# Substitutions in a Minibinder Against Ribosomal Silencing Factor RsfS

The target is ribosomal silencing factor RsfS.

Target sequence: MNLTQQQRLVIDALEDVKAQDIKVFNTSHMTGLFDRVIIASGASNRQTRSLASSVANKAREHGLSIIAYEGEDSGEWVLVDLGDIVVHCMQPAIRQYYNLEEIWGGKPVRVKLLPQSTQPSLPSYSEDFNDGDFGDE

Starting binder sequence: QEEFDAFLAELKAEVAEADRREAQALVIRFLAEARENRPPPSEDDEEARRTFQEQFRELLEAYREYRRRQ

Co-folded model of the target and the binder:
Amino acid sequence: MNLTQQQRLVIDALEDVKAQDIKVFNTSHMTGLFDRVIIASGASNRQTRSLASSVANKAREHGLSIIAYEGEDSGEWVLVDLGDIVVHCMQPAIRQYYNLEEIWGGKPVRVKLLPQSTQPSLPSYSEDFNDGDFGDE
Amino acid sequence: QEEFDAFLAELKAEVAEADRREAQALVIRFLAEARENRPPPSEDDEEARRTFQEQFRELLEAYREYRRRQ
Repeated sequence: MNLTQQQRLVIDALEDVKAQDIKVFNTSHMTGLFDRVIIASGASNRQTRSLASSVANKAREHGLSIIAYEGEDSGEWVLVDLGDIVVHCMQPAIRQYYNLEEIWGGKPVRVKLLPQSTQPSLPSYSEDFNDGDFGDE
Repeated sequence: QEEFDAFLAELKAEVAEADRREAQALVIRFLAEARENRPPPSEDDEEARRTFQEQFRELLEAYREYRRRQ
């Protein structure tokens, strides 16, 4: 499975659990340790653990090995190391505290995401009310 | 804390001489230890964040310096 396929797999797994604020960073030009870093948020420790579990399960289903799985006990920051891709599942406050995104130059790679995956880490109004189809929503 | 600073210094030295897989494992260990040693939330979070980021950058740079010289 190539890097693009692995990246899509991870993003799909995160979206399955309704991850918020998914960001992907290309790190291959900055370090030889990883080719991608993917960061996403869950609203609670339970959801954050579920994000990481979803990534690990989907990776295993496609024959990928989980090299490391760290932080499940607390659920504030759960890391899944797939080798070329490292996935950070973080509560928003913890994500802001460490600000790993700044380390990678602050510009995420553009990737195709479902609308809910681009939403802020906090709940907000649904977009369906503003659909232009009066009364049907 | 002095114990974490000593840990980081040893880790940087190990990363500087590690192959890719070993260096990946060392970086993951750094992140796990940093998480366990996070200061209480009532401290100056911005300074703590900058310190963490500097430490992380130094660790990544230790590996990059090795590759650049090879």

All structures and all effects on binding described here were computed by a prediction model; none was measured in a laboratory.

1. The first mutant carried p.Gln24His in helix 2 and p.Phe56Tyr in helix 3. With both in place, the binder was predicted to attach to the target more firmly than its parent, the starting design. Gln24 had hydrogen-bonded to the backbone of the target's Leu33 and Gly83. His24 kept the Leu33 bond, gave up the one to Gly83 and formed a new one with the side chain of Asp81. Tyr56 rested on the target's Leu100, Ile103 and Trp104, just as Phe56 had. The new bond to Asp81 may have helped, since histidine pairs readily with an acidic residue, but the two substitutions were not separated. This mutant became the parent.

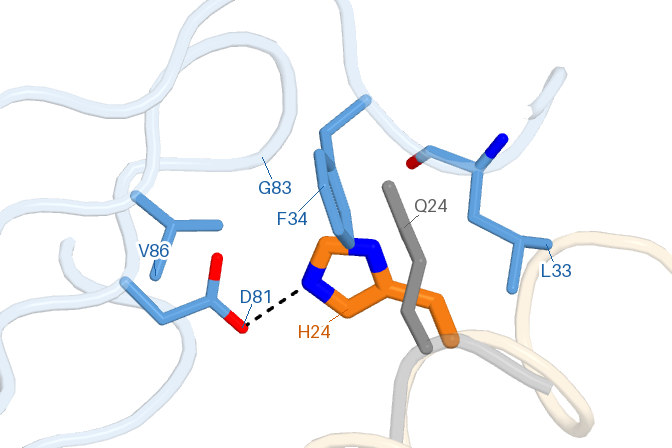
Close-up of p.Gln24His beside the target's Leu33, Phe34, Asp81, Gly83 and Val86, with the old side chain in gray, the new one in orange and the target's residues in blue. Only one of the repeated predictions is pictured each time, with dashes for its possible hydrogen bonds; the text goes by what most predictions agree on, which may be fewer bonds.

2. The next mutant combined p.Gln1Asn, in the loop at the start of the chain, with p.Arg35Ile in helix 2. The computed result for the pair: binding improved. Residue 1 had no steady contact with the target before or after. Arg35 had lain against the target's Gly71 and Trp77; Ile35 stayed on Trp77 and reached Leu79. This probably suited the site, because a nonpolar side chain matches Trp77 and Leu79 better than a charged one. The gain came despite some losses, among them the hydrogen bond from Arg49 to the backbone of the target's Tyr97. This mutant became the parent.

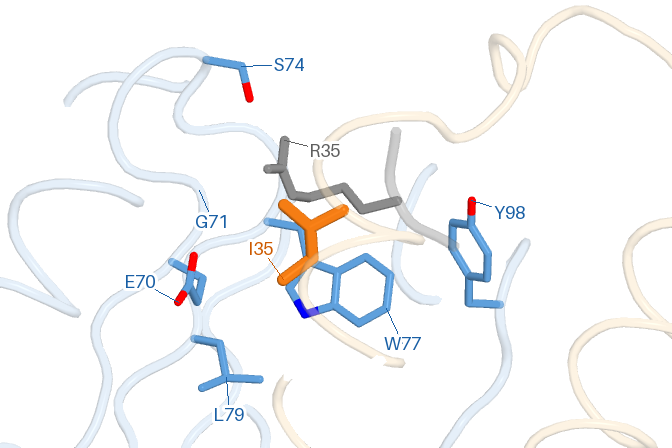
Close-up of p.Arg35Ile, with the target's Glu70, Gly71, Ser74, Trp77, Leu79 and Tyr98.

3. Here p.Asp45Asn, in the loop between helices 2 and 3, was joined by p.Phe52Tyr in helix 3. Under these substitutions, the interface with the target was modelled as far weaker. In the parent, Asp45 made only slight contact with the target's Tyr97, while Phe52 sat firmly against Tyr98 and Leu100. The mutant could not be placed reliably on the target, so it offers no new contacts to compare. One possible reason is that tyrosine brought a polar hydroxyl to a largely nonpolar contact, though the share of each substitution is unknown. The parent was retained.

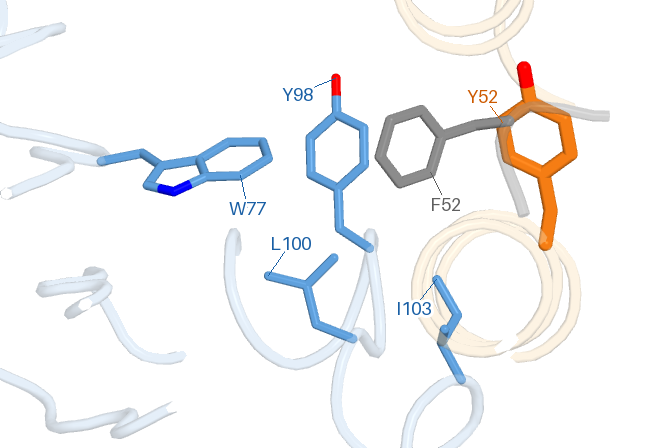
Close-up of p.Phe52Tyr, laid onto the earlier design's pose, with the target's Trp77, Tyr98, Leu100 and Ile103.

4. A single substitution followed, p.Ala23Thr in helix 2. Once it was introduced, the predicted interaction between binder and target weakened greatly. Ala23 had rested against the target's Leu33, a small nonpolar side chain beside a larger one. Thr23 held no steady contact with the target at all. Threonine is bulkier than alanine and carries a polar hydroxyl, and either property may have been unwelcome next to Leu33. As nothing else had changed, the computed loss belongs to this position. The parent was retained.

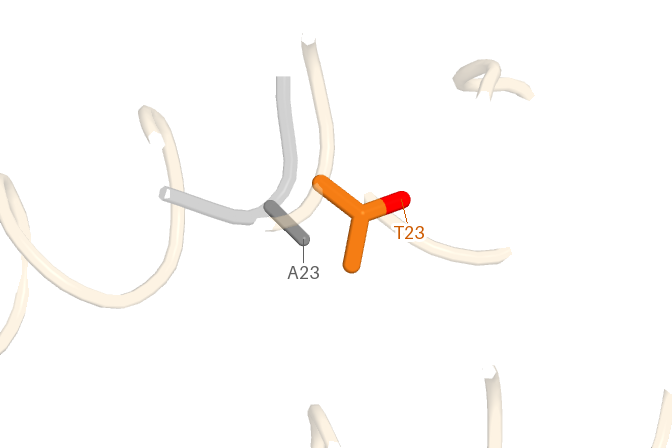
Close-up of p.Ala23Thr, with the old binder laid onto the new pose and no target residue close enough to be drawn.

5. The next mutant carried p.Arg38Phe, in the loop after helix 2. With phenylalanine present, the binder's modelled hold on the target stayed about the same. Arg38 had lain against the target's Tyr98, and Phe38 did likewise. The two side chains differ sharply in charge, yet both are large enough to cover a tyrosine ring, which may be why the exchange cost nothing. The parent was retained.

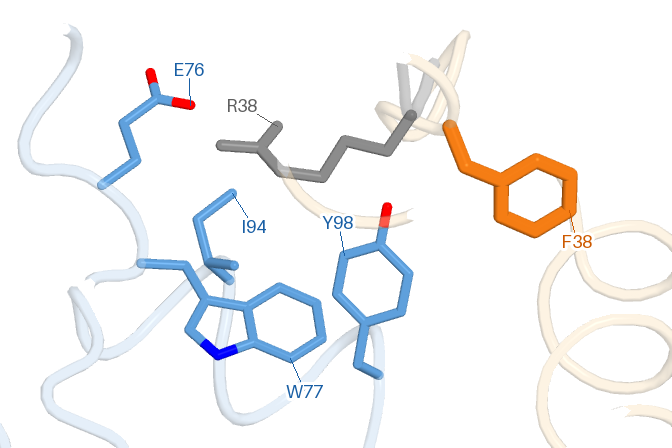
Close-up of p.Arg38Phe, with the target's Glu76, Trp77, Ile94 and Tyr98.

6. Position 38 changed again, this time as p.Arg38Asn, together with p.Gln53Glu in helix 3. Carrying both, the binder was predicted to attach to the target far less firmly. Gln53 had been well engaged in the parent: its side chain hydrogen-bonded to the backbone of the target's Tyr98 and Asn99 and also lay against Ile103. The mutant had no dependable placement, so the fate of those contacts cannot be read. The negative charge of Glu53 may have been repelled by the target's Glu102, the neighbor of Ile103, but Asn38 may also have contributed. The parent was retained.

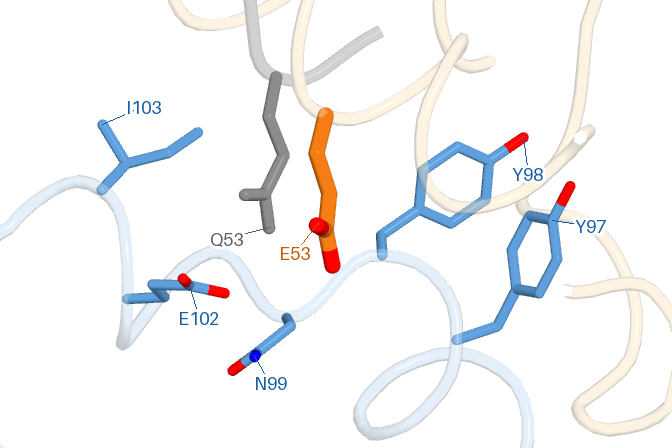
Close-up of p.Gln53Glu, laid onto the earlier design's pose, with the target's Tyr97, Tyr98, Asn99, Glu102 and Ile103.

7. This mutant paired p.Arg38Phe with p.Gln53Asp. The computed result for the two together: binding deteriorated severely. Again the model found no trustworthy position for the binder, and the parent's hydrogen bonds from Gln53 to the backbone of Tyr98 and Asn99 had no visible successor. Since p.Arg38Phe alone had left the prediction almost unchanged, the loss points to Asp53. Like glutamate, aspartate would bring a negative charge close to the target's Glu102, a plausible source of repulsion. The parent was retained.

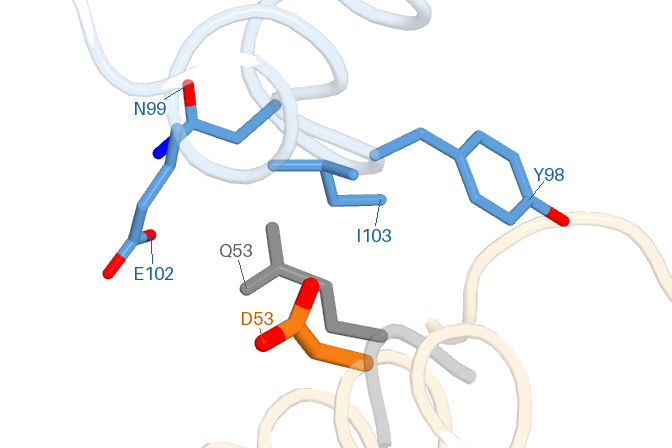
Close-up of p.Gln53Asp, laid onto the earlier design's pose, with the target's Tyr98, Asn99, Glu102 and Ile103.

8. The next substitution was p.Glu43Asp, in the loop between helices 2 and 3. Under it, the interface with the target was predicted to become neither stronger nor weaker, to within a small margin. Glu43 had made only a faint contact with the target's Tyr97, and the shorter Asp43 made no steady one. With so little contact to lose, and the negative charge preserved, a small effect is unsurprising. The parent was retained.

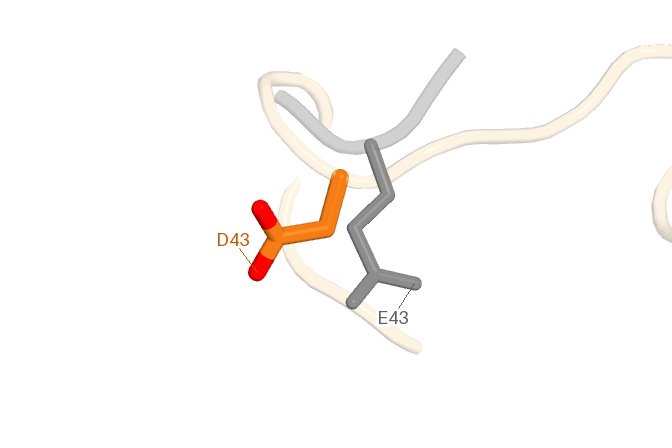
Close-up of p.Glu43Asp, with no target residue close enough to be drawn.

9. Four substitutions came together in this mutant: p.Ala23Lys and p.Ile28Ser in helix 2, p.Arg38Lys in the following loop, and p.Tyr56Phe in helix 3. Once they were introduced, the modelled interaction with the target weakened greatly. In the parent, Ala23 touched the target's Leu33, and Ile28 lay against Leu79, Asp81 and Val86. Arg38 met Tyr98, and Tyr56 covered Leu100, Ile103 and Trp104. No reliable pose replaced these contacts. Polar side chains at 23 and 28 were probably a poor match for the target's nonpolar residues there, but no single substitution can be blamed. The parent was retained.

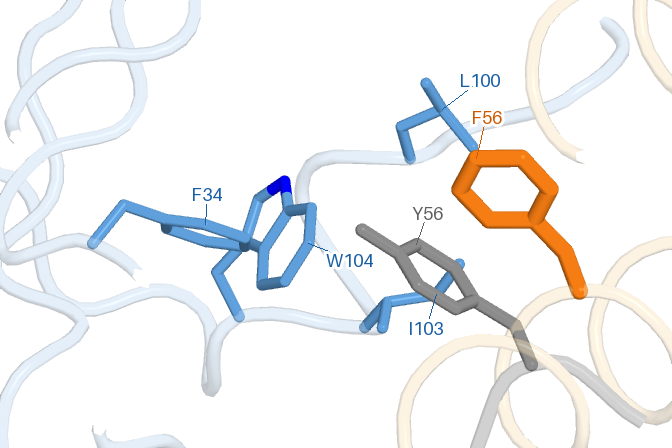
Close-up of p.Tyr56Phe, with the target's Phe34, Leu100, Ile103 and Trp104.

10. The next mutant joined p.His24Tyr in helix 2 to p.Leu60His in helix 3. With both present, the binder's hold on the target was predicted to loosen drastically. His24 had hydrogen-bonded to Asp81 and to the backbone of Leu33 on the target, and had also rested on Phe34 and Gly83. Leu60 had lain against the target's Trp104. The mutant settled into no credible pose. Replacing nonpolar Leu60 with a more polar histidine may have spoiled the contact with Trp104, although the change at 24 could matter as much. The parent was retained.

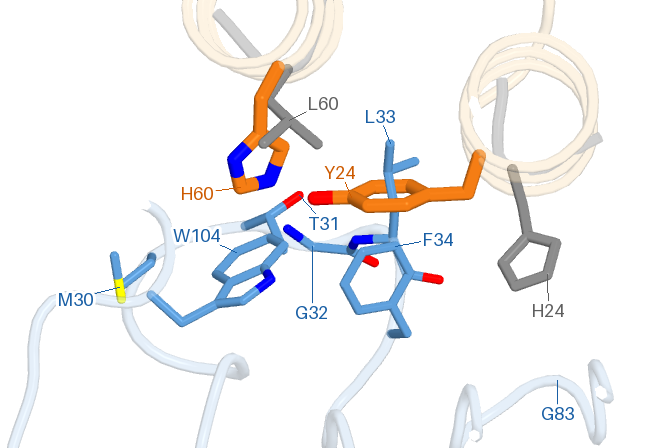
Close-up of p.His24Tyr and p.Leu60His, laid onto the earlier design's pose, with the target's Met30, Thr31, Gly32, Leu33, Phe34, Gly83 and Trp104.

11. Position 43 was altered again, now by p.Glu43Lys, which reversed its charge. Carrying lysine, the binder was predicted to attach to the target with about equal firmness. Lys43 had no steady contact, where Glu43 had only grazed the target's Tyr97. Elsewhere, the binder's Glu36 no longer sat close to the target's Glu70, a residue of the same charge, yet the prediction hardly moved. Residue 43 probably lies too loosely against the target for its charge to matter much. The parent was retained.

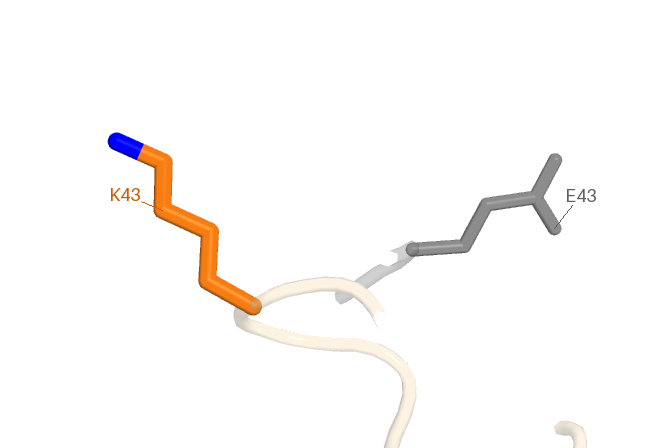
Close-up of p.Glu43Lys, with the old binder laid onto the new pose and no target residue close enough to be drawn.

12. The next mutant carried p.Arg64Glu, near the end of helix 3. The computed result for this substitution: binding improved. Arg64 had done little beyond brushing the target's Met30. Glu64 hydrogen-bonded to the side chain of the target's Thr31 and to the backbone of Gly32, and lay against Thr31 as well. The gain probably reflects these polar contacts, which the acidic side chain made and the basic one had not. Arg49 also regained contact with the target's Tyr98, while Arg57 lost its contact with Ile103. This mutant became the parent.

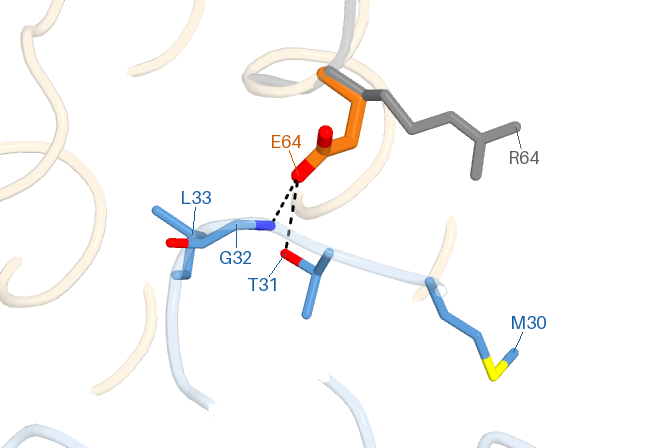
Close-up of p.Arg64Glu, with the target's Met30, Thr31, Gly32 and Leu33.

13. A single substitution followed in helix 2, p.Ala34Val. Under it, the interface with the target was modelled as stronger. Ala34 had only skimmed the target's Tyr98, whereas Val34 rested squarely against it. The larger nonpolar side chain probably covered more of the tyrosine ring. Other contacts shifted too: the backbone of Arg49 hydrogen-bonded to the target's Tyr97, and Arg57 returned to Ile103, while Arg49 left Tyr98. This mutant became the parent.

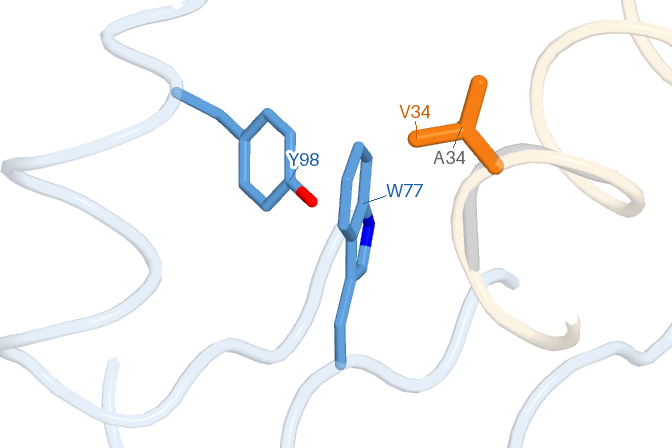
Close-up of p.Ala34Val, with the target's Trp77 and Tyr98.

14. This mutant combined p.Val34Ala with p.Arg57Gln in helix 3. Once both were introduced, the predicted interaction between binder and target weakened greatly. Ala34 kept only a faint touch on the target's Trp77 and Tyr98, and Gln57 only a faint one on Ile103, which Arg57 had covered. The backbone hydrogen bonds from Asp45 and Arg49 to Tyr97 disappeared, although Arg38 gained a salt bridge with the target's Glu76. Because p.Val34Ala merely undid the previous, more modest gain, Gln57 probably contributed to the larger fall. The parent was retained.

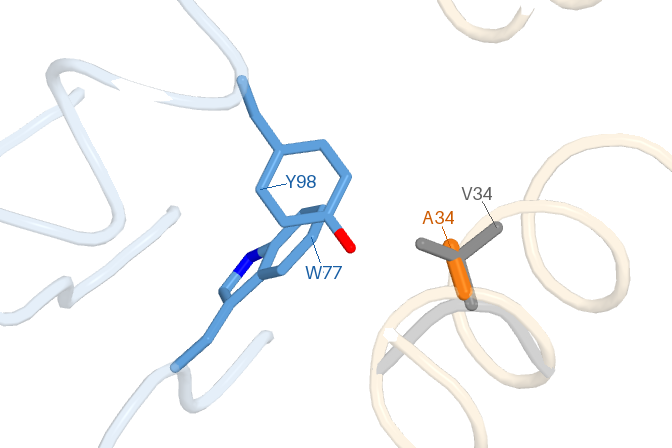
Close-up of p.Val34Ala, with the target's Trp77 and Tyr98.

15. Two neighbors in helix 2 changed next, p.Ile35Leu and p.Glu36Ala. With both present, the binder's hold on the target was predicted to loosen drastically. Leu35 stayed on the target's Trp77 but exchanged Leu79 for Glu70, a less fitting partner for a nonpolar side chain. Ala36 removed a negative charge that had sat near Glu70, a change that might have been expected to help. Leu31 also lost Trp77, and Arg57 lost Ile103. The contacts do not show which substitution did more harm. The parent was retained.

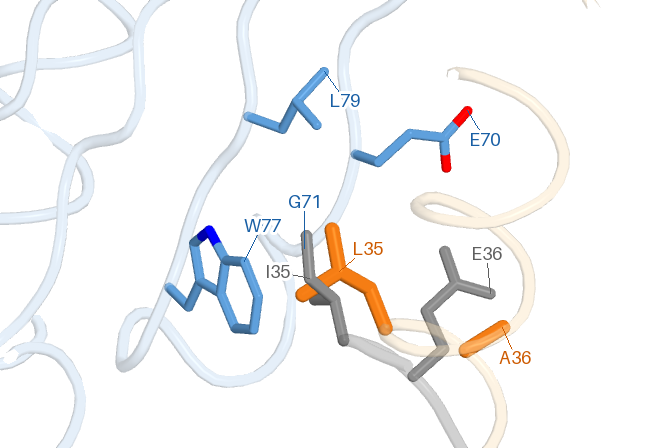
Close-up of p.Ile35Leu and p.Glu36Ala, with the target's Glu70, Gly71, Trp77 and Leu79.

16. Four substitutions were made at once: p.Glu2Ala and p.Glu14Gln in helix 1, p.Val34Leu in helix 2, and p.Gln53His in helix 3. Carrying them, the binder was predicted to attach to the target more firmly. Residues 2 and 14 had no steady contact before or after, and Leu34 lost Val34's contact with Tyr98. His53 kept the hydrogen bond to the backbone of Tyr98, gave up the one to Asn99, and lay against both Glu102 and Ile103. Histidine may have suited Glu102 because it adds no negative charge. His24 and Ile28 gained contact with Leu33, while Arg20 lost its contacts with Gly32, Leu33 and Asp84. The gain cannot be assigned to one substitution. This mutant became the parent.

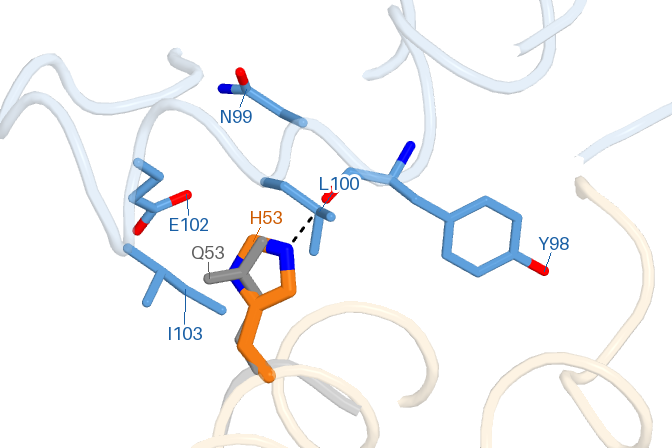
Close-up of p.Gln53His, with the target's Tyr98, Asn99, Leu100, Glu102 and Ile103.

17. The next mutant carried p.Ser42Pro, in the loop between helices 2 and 3, and p.Ala62Ile in helix 3. The computed result for the pair: binding deteriorated. Ser42 had made slight contact with the target's Tyr97, and Pro42 lay against it more fully. Residue 62 had no steady contact in either form. The contacts therefore do not explain the loss, and the two substitutions were not tested apart. The parent was retained.

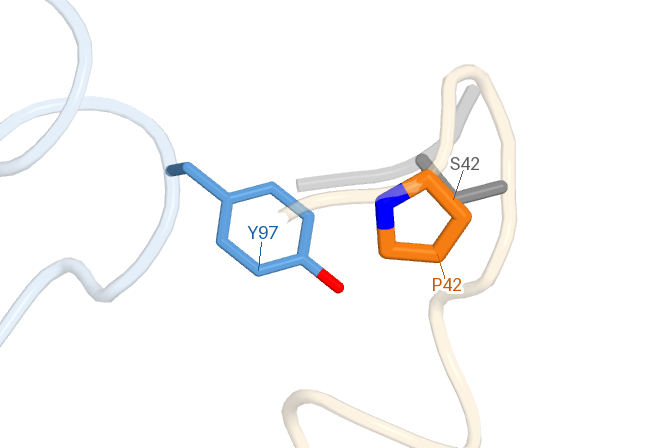
Close-up of p.Ser42Pro, with the target's Tyr97.

18. A single substitution followed in helix 1, p.Leu8Val. Under it, the interface with the target was predicted to become neither stronger nor weaker to any clear degree. Neither Leu8 nor Val8 had a steady contact with the target. The exchange replaced one nonpolar side chain with a slightly smaller one away from the interface, which probably explains the small effect. The parent was retained.

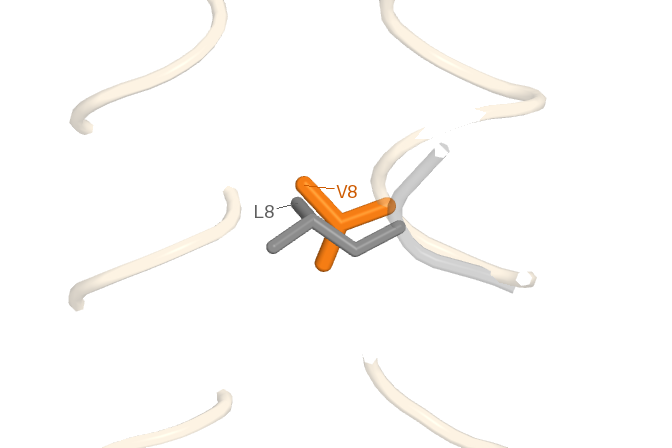
Close-up of p.Leu8Val, with no target residue close enough to be drawn.

19. This mutant carried p.Arg57Lys and p.Arg67Glu, both in helix 3. Once they were introduced, the modelled interaction between binder and target persisted almost unaltered. Lys57 lay against the target's Ile103, which Arg57 had only grazed along with Glu102. Glu67 made slighter contact with Gly32 than Arg67 had. The small gain in contact at one position and the small loss at the other may have offset each other. The parent was retained.

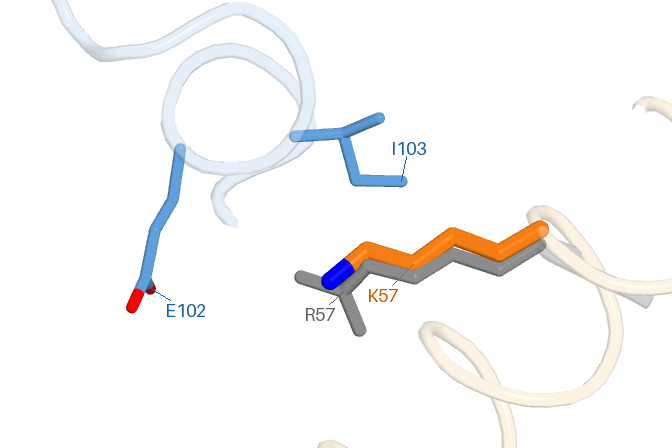
Close-up of p.Arg57Lys, with the target's Glu102 and Ile103.

The overall best was the mutant of paragraph 16, predicted to bind far more strongly than the starting design.

Final binder sequence: NAEFDAFLAELKAQVAEADRREAHALVIRFLAELIENRPPPSEDDEEARRTFHEQYRELLEAYEEYRRRQ

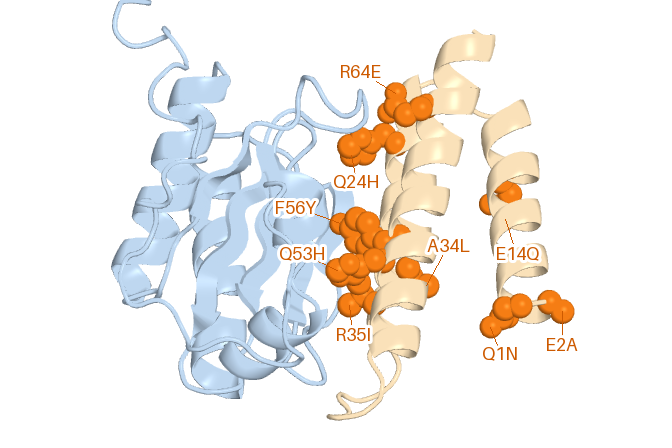
The whole final complex, with the target in pale blue, the binder in pale orange and the side chains that differ from the starting design shown as orange spheres.

**What this target wants from a binder**

The predictions favor a binder that lays helices 2 and 3 against the target and matches each stretch of its surface in kind. In helix 2, position 23 favors a small nonpolar residue beside the target's Leu33; threonine alone was costly there. Position 24 favors histidine, which can bond to Asp81 and to the backbone of Leu33, although its benefit was never isolated. Positions 28 and 35 appear to want nonpolar side chains, with isoleucine the best supported at 35. At 34, valine improved on alanine by itself; leucine was accepted within a favorable group.

In helix 3, position 53 favors a side chain that can hydrogen-bond to the backbone of Tyr98 without a negative charge. Glutamine and histidine both served, while aspartate and glutamate accompanied severe predicted losses. Phenylalanine at 52, an aromatic residue at 56 and leucine at 60 cover the nonpolar and aromatic surface around Tyr98, Leu100, Ile103 and Trp104, though the alternatives at these positions were tried only in combination. Glutamate at 64 is well supported, through its bonds to Thr31 and Gly32.

Other positions look more forgiving. Arginine and phenylalanine performed alike at 38, position 43 tolerated a reversed charge, and leucine could give way to valine at 8. The predictions advise against polar groups set on the nonpolar patches and acidic groups placed near Glu102. They also caution that a fuller contact, such as that of Pro42 with Tyr97, does not guarantee a better design.